The target is a bacterial DUF2200 domain-containing protein. Its binding site combines helical surfaces with loops, one of them near the N-terminus.

Target sequence: MEKHRIYSVSVASVYPHYVAKAEKKGRTKAEVDEIICWLTGYGPQALDDQLAKNTSLENFFAQAPRMNPSRSLITGVICGVRVEEIQDTTMREIRYLDKLIDELAKGKAMDKILRK

Starting nanobody (VHH): EVQLVESGGGVVQPGGSLRLSCAASGFTFSNYDMSWVRQAPGKGPEWVSAIDAIYGIAYYADSVKGRFTISRDNSKNTLYLQMNSLRPEDTALYYCAKDDGNGPRSSFEISSQGTLVTVSS

This is the structural model for those sequences.
Amino acid sequence: MEKHRIYSVSVASVYPHYVAKAEKKGRTKAEVDEIICWLTGYGPQALDDQLAKNTSLENFFAQAPRMNPSRSLITGVICGVRVEEIQDTTMREIRYLDKLIDELAKGKAMDKILRK
Amino acid sequence: EVQLVESGGGVVQPGGSLRLSCAASGFTFSNYDMSWVRQAPGKGPEWVSAIDAIYGIAYYADSVKGRFTISRDNSKNTLYLQMNSLRPEDTALYYCAKDDGNGPRSSFEISSQGTLVTVSS
């Protein structure tokens, strides 16, 4: 089965997009980092290390210390697709992060974004 | 309905440049990865380039890397292809299309006339 071309893209390549999207709406890099760390269980230094190593998105999620079990509460549409309907695990983890950053950019409060 | 209208083609000498545009309407442009596909006379369609909808990351076929640049302006519902250092083998009818992002064998929904690029002395 052919993988989506985004799987081999580094997390470092997409990370500036997340920060820029948030900052354009008056939100912060610190909030972006908090969302990523909440979702994946990486600590702040571990996240920085993964960015510096150009870890692929596929490996980034596969090597995550602890994917947050409350991520299953994330629902809704991103890029025309409902995240809760995505079957491929890697694609779903990527789209969960995309969805949470979209919520941040749309002004949602952090305590609503970080499900639980 | 869905419309994709390409423009900017023409006749240029080898080494020349052209900038193609694709005006989109009838769908939420910003939700879709977009691609350029070309078809040379007597050949099947060849994927040229894609740009992702969320991150703006660009992808290129090996035959055009370093010479072509894809970009998009979501506020104008427009896709662009800057073509530099053109070669005779770049001669083709160029189309834009919605891209599903599925690897190098992505499906292409071609529903437009295209714009003709001719590279010759």

Numbering is sequential along each chain, with no antibody scheme. Every structure and binding outcome here is a prediction from modelling, not a measurement. Each trial changes the incumbent, the best binder so far.

## Trial 1

In the binder's CDR2, I54 touches target H17, C79 and D98, with a backbone hydrogen bond to H17, while Y59 rests against target R5 and V9. How does predicted affinity respond to I54T with Y59R?

Result: Predicted affinity falls sharply, and no reliable pose emerges. Threonine offers less nonpolar surface and arginine may repel target R5, so either could be responsible.

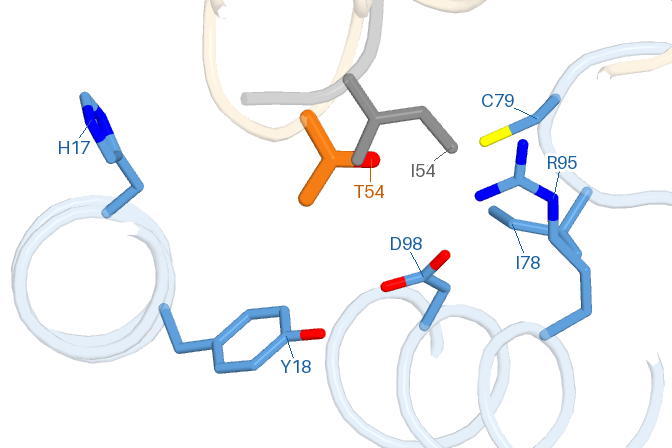
I54T near target H17, C79 and D98, with the old side chain gray, the new one orange and target residues blue. The close-ups each come from a single predicted structure, whose polar contacts are dashed; the description keeps to bonds found in a majority of the models.

## Trial 2

I54V and Y59W alter the same contacts, around target H17 and R5 respectively. Is a colleague right to expect poorer binding?

Result: No, predicted binding is comparable, and the incumbent stays. V54 keeps the backbone bond and target C79 but loses its other packing. W59 adds target I6, and binder I57 meets target V9. Keeping hydrophobic and aromatic character probably preserves the fit.

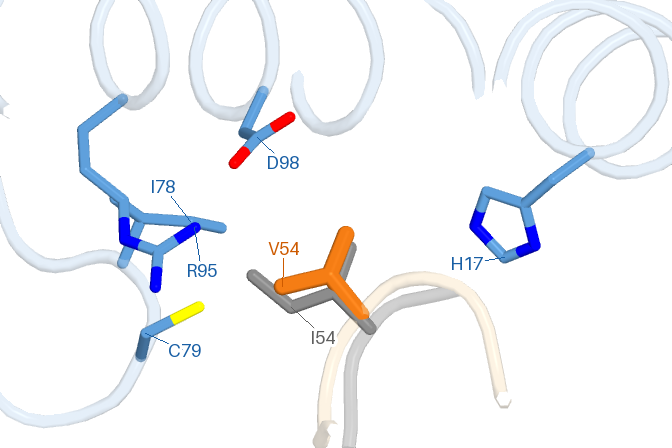
I54V beside target H17, C79 and D98.

## Trial 3

Binder Y55 nestles among target I6, V14, H17, Y18 and D98, hydrogen-bonding to the last two. G103, in CDR3, grazes target residues E2 through R5. Does Y55F with G103R gain or lose affinity?

Result: It loses much of its predicted affinity, and the binder cannot be placed confidently. Phenylalanine lacks the hydroxyl behind those hydrogen bonds, though arginine beside a basic stretch could also hurt.

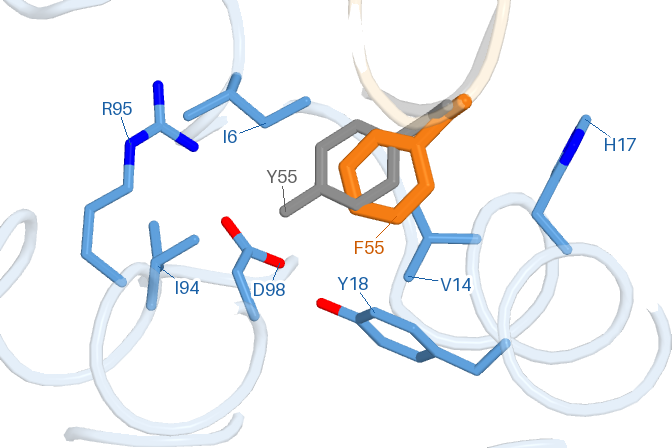
Y55F among target I6, V14, H17, Y18 and D98.

## Trial 4

In CDR3, N102 only brushes target H4 and R5, while S106 hydrogen-bonds to that arginine. Do N102Y and S106G make a weaker binder?

Result: The prediction is stronger, in fact, and both changes carry forward. Y102 lies against target K3 and H4, G106 has no lasting contact, and binder N31 reaches target G80. The ring's broad surface plausibly outweighs the lost hydrogen bond.

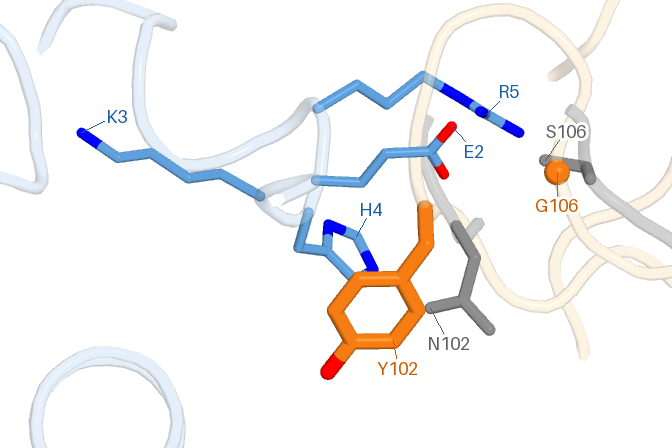
N102Y and S106G with target E2, K3, H4 and R5.

## Trial 5

In CDR2, A53 skims target C79 and I57 leans on target V9. Does A53G with I57F favour or disfavour binding?

Result: It disfavours predicted binding. F57 adds target S13 and V14, and binder D33 pairs with target R5, but binder I54, Y55 and Y59 lose packing against target H17, D98 and V9 respectively. The bulkier ring or the flexible glycine may shift the loop.

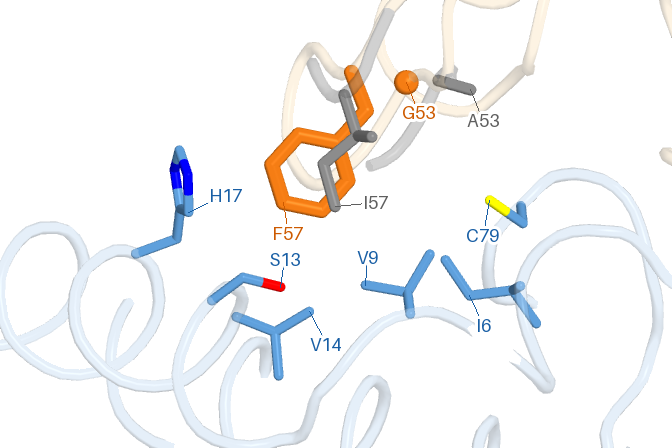
I57F and A53G with target V9, S13, V14 and C79.

## Trial 6

Binder I54 now touches target H17, C79, R95 and D98, and Y102 covers target K3 and H4. Is I54E with Y102N a good or bad idea?

Result: A bad idea; predicted binding drops. E54 forms a salt bridge with target K21 but sits near the negative target D98, and N102 makes only glancing contact. Repulsion and lost ring packing are both plausible costs.

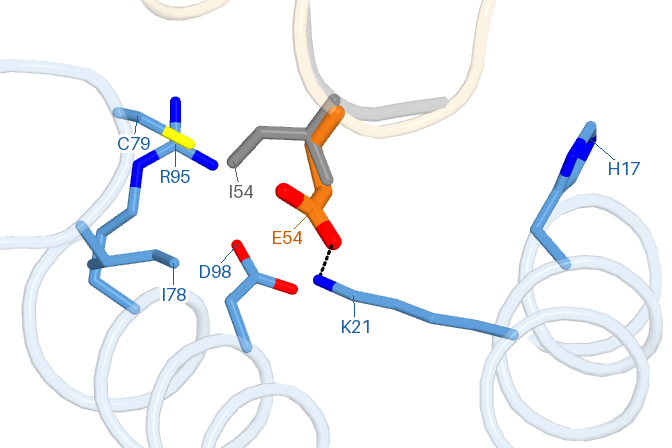
I54E near target H17, K21, C79 and D98.

## Trial 7

N31, in CDR1, touches target C79 and G80, whereas binder G106 has no stable partner. What happens to predicted affinity with N31D and G106D?

Result: Predicted affinity holds steady, so the incumbent remains. D31 retains only target G80, and D106 stays unengaged. These positions seem peripheral enough to accept a charge.

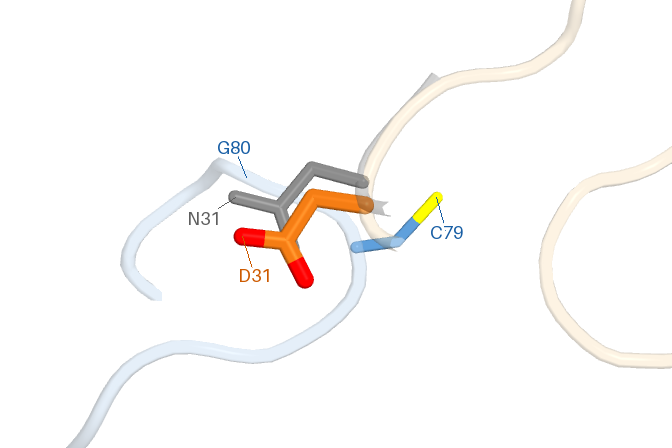
N31D beside target C79 and G80.

## Trial 8

Binder D100 lightly touches target H4, and G101 bonds backbone to backbone with target R5. A colleague suspects that D100S with G101L binds more poorly. Do you agree?

Result: No, modelled binding is comparable, and neither change is kept. L101 preserves the backbone bond, and both new residues engage target H4. Target R5 loses its salt bridge to binder D99 but gains contacts with binder W47, P104 and R105, which may compensate.

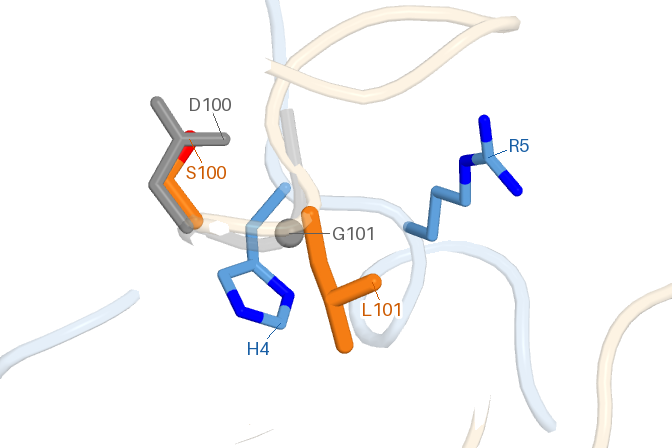
G101L and D100S with target H4 and R5.

## Trial 9

Binder A53 scarcely reaches target C79, while Y102 lies along target K3 and H4. Is affinity gained or lost with A53S and Y102N?

Result: Predicted affinity drops. S53 remains marginal, N102 contacts target V81 instead, and binder G101 loses its bond to target R5. Y102N also appears in trial 6, suggesting that the ring matters, although neither trial isolates it.

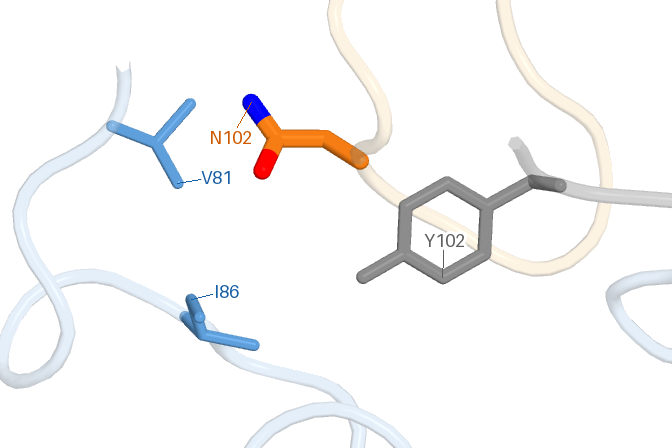
Y102N near target V81 and I86, with the old binder laid onto the new pose.

## Trial 10

Binder Y55 sits in its pocket, bonded to target Y18 and D98, and D100 grazes target H4. Might Y55M and D100H weaken the binder?

Result: Yes, it is predicted to be far weaker. M55 touches only target H17 and Y18, without hydrogen bonds. Gains including a backbone bond from H100 to target H4 apparently cannot offset a less well filled pocket.

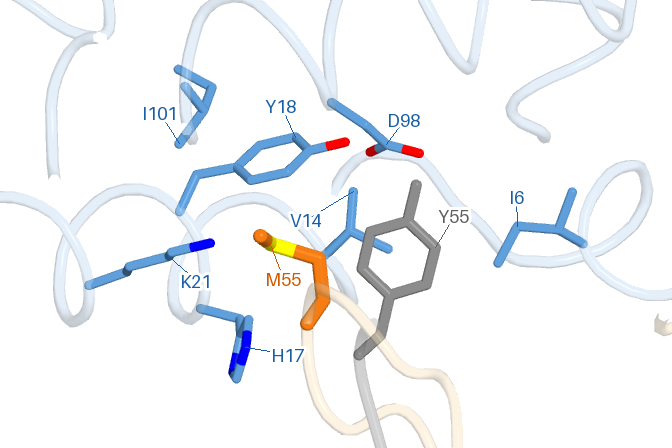
Y55M among target I6, V14, H17, Y18 and D98.

## Trial 11

Binder Y59 lies against target R5 and V9, and G101 holds that arginine's backbone. Is binding favoured or disfavoured by Y59M with G101I?

Result: Predicted binding is strongly disfavoured, with no dependable pose. Losing the aromatic face may matter. Because leucine is tolerated at binder position 101 in trial 8, any harm from isoleucine more likely reflects branching near the backbone than size.

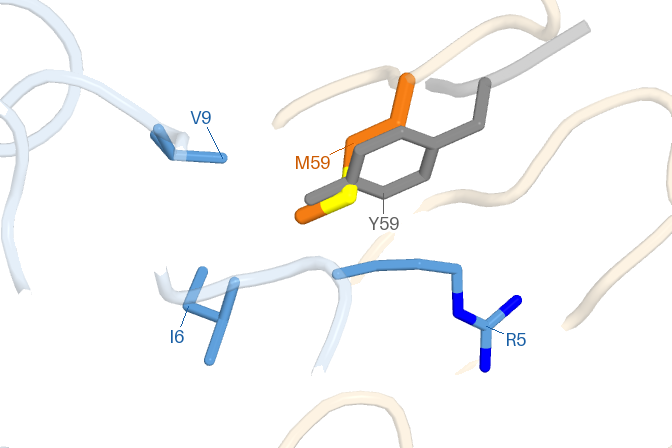
Y59M beside target R5, I6 and V9.

## Trial 12

Neither Y32 in CDR1 nor R105 in CDR3 touches the target consistently. Y32H with R105E: good idea or bad?

Result: A good idea; predicted affinity rises, and this becomes the incumbent. H32 makes no steady contact, and E105 lies near the like-charged target E2. The contacts do not explain the gain.

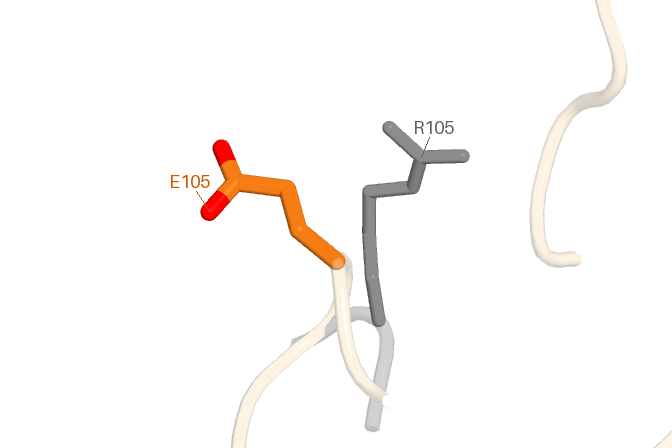
R105E, with no target residue close enough to draw.

## Trial 13

Target R5 forms a salt bridge with binder D99 and a hydrogen bond with the backbone of binder G103. Describe how D99Y and G103M affect predicted affinity.

Result: Predicted affinity falls steeply. Both new residues press against target R5, Y99 hydrogen-bonds to it, and M103 bonds to the backbone of target K3. These contacts probably fail to replace the charge pair, or glycine's freedom to bend.

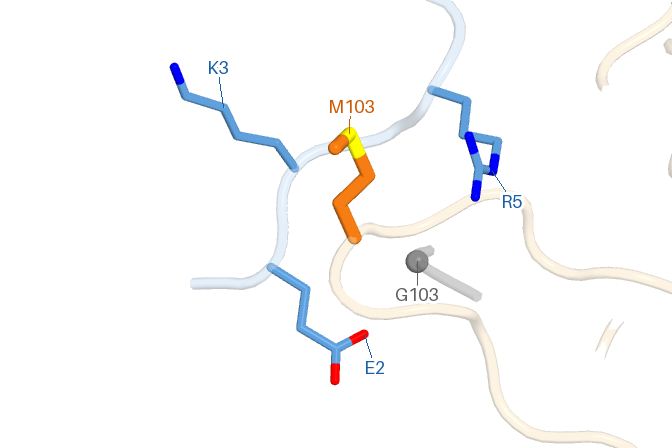
G103M with target E2, K3 and R5.

## Trial 14

Binder Y55 bonds to target Y18 and D98, while Y102 now spans target E2, K3 and H4. Does Y55L with Y102E bind more poorly, as a colleague thinks?

Result: Yes, predicted binding is far poorer, and no convincing pose is found. Leucine cannot supply the hydroxyl's bonds, while glutamate gives up ring packing and may repel target E2.

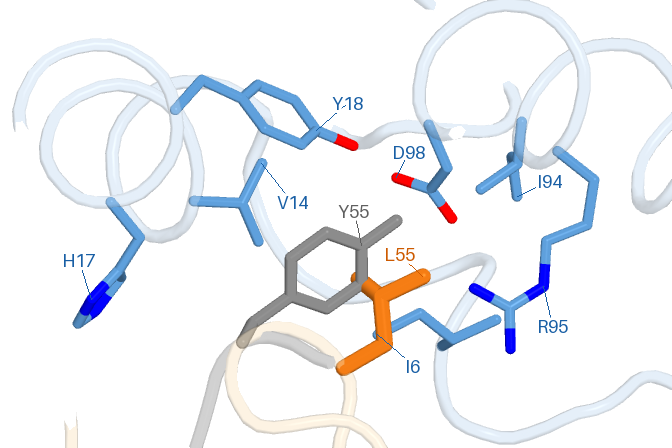
Y55L among target V14, H17, Y18 and D98.

## Trial 15

Y55W and Y102Q replace the same tyrosines, in the pocket and along the target's N-terminus. Does this variant gain or lose affinity?

Result: It loses heavily in predicted affinity. W55 reaches target L57 and I94 and still bonds to target Y18, but loses target D98. Q102 merely brushes the N-terminus. Extra bulk seemingly cannot make up for the missing bond, the lost ring at 102, or both.

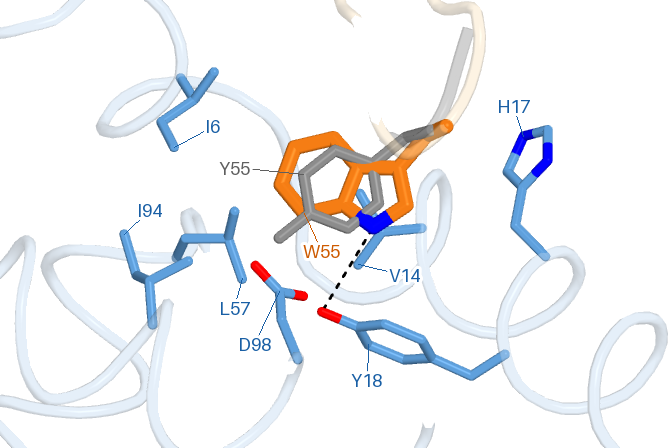
Y55W among target H17, Y18, L57, I94 and D98.

## Trial 16

Binder D52 just reaches target I6, and G101 shares a backbone hydrogen bond with target R5. Would D52L and G101H give a weaker binder?

Result: Yes, a far weaker one by prediction, with no trustworthy pose. Aspartate may support the shape of CDR2, or histidine may fit where leucine did less comfortably, but no contacts are available to decide.

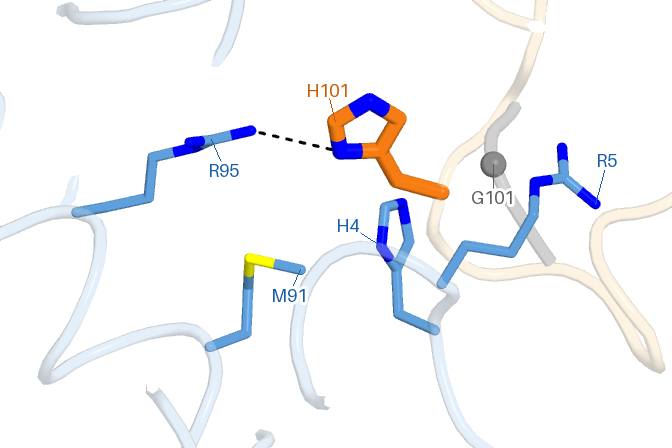
G101H near target H4, R5, M91 and R95.

## What this target wants

The best design comes from trial 12 and carries Y32H, N102Y, R105E and S106G. Its predicted binding is far better than the starting design's, and its interface is modelled with moderate confidence.

Final sequence: EVQLVESGGGVVQPGGSLRLSCAASGFTFSNHDMSWVRQAPGKGPEWVSAIDAIYGIAYYADSVKGRFTISRDNSKNTLYLQMNSLRPEDTALYYCAKDDGYGPEGSFEISSQGTLVTVSS

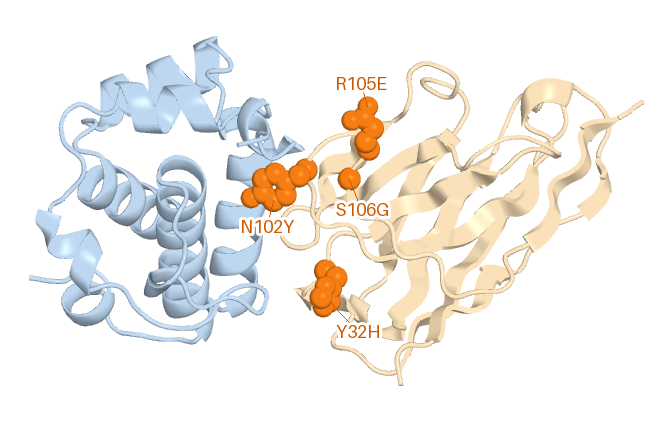
The final complex, with the target pale blue, the binder pale orange and side chains that differ from the start as orange spheres.

Because all changes come in pairs, preferences at single positions are inferences. The predictions most consistently favour tyrosine at binder position 55, its ring filling the helical pocket and its hydroxyl bonding to target Y18 and D98. Nearby, they favour isoleucine or valine at 54 against target C79, and isoleucine at 57 and an aromatic residue at 59 against target V9.

In CDR3, they favour tyrosine at 102 along target E2 to H4. Target R5 is held by aspartate at 99 and the backbones of glycines 101 and 103, although leucine can serve at 101. Binder H32 and E105 are favoured together, for unclear reasons.

The predictions argue against replacing binder Y55 or Y102, putting polar or acidic residues at 54, removing the ring at 59, or adding bulk at 103. New contacts are a poor guide when they displace existing packing and hydrogen bonds.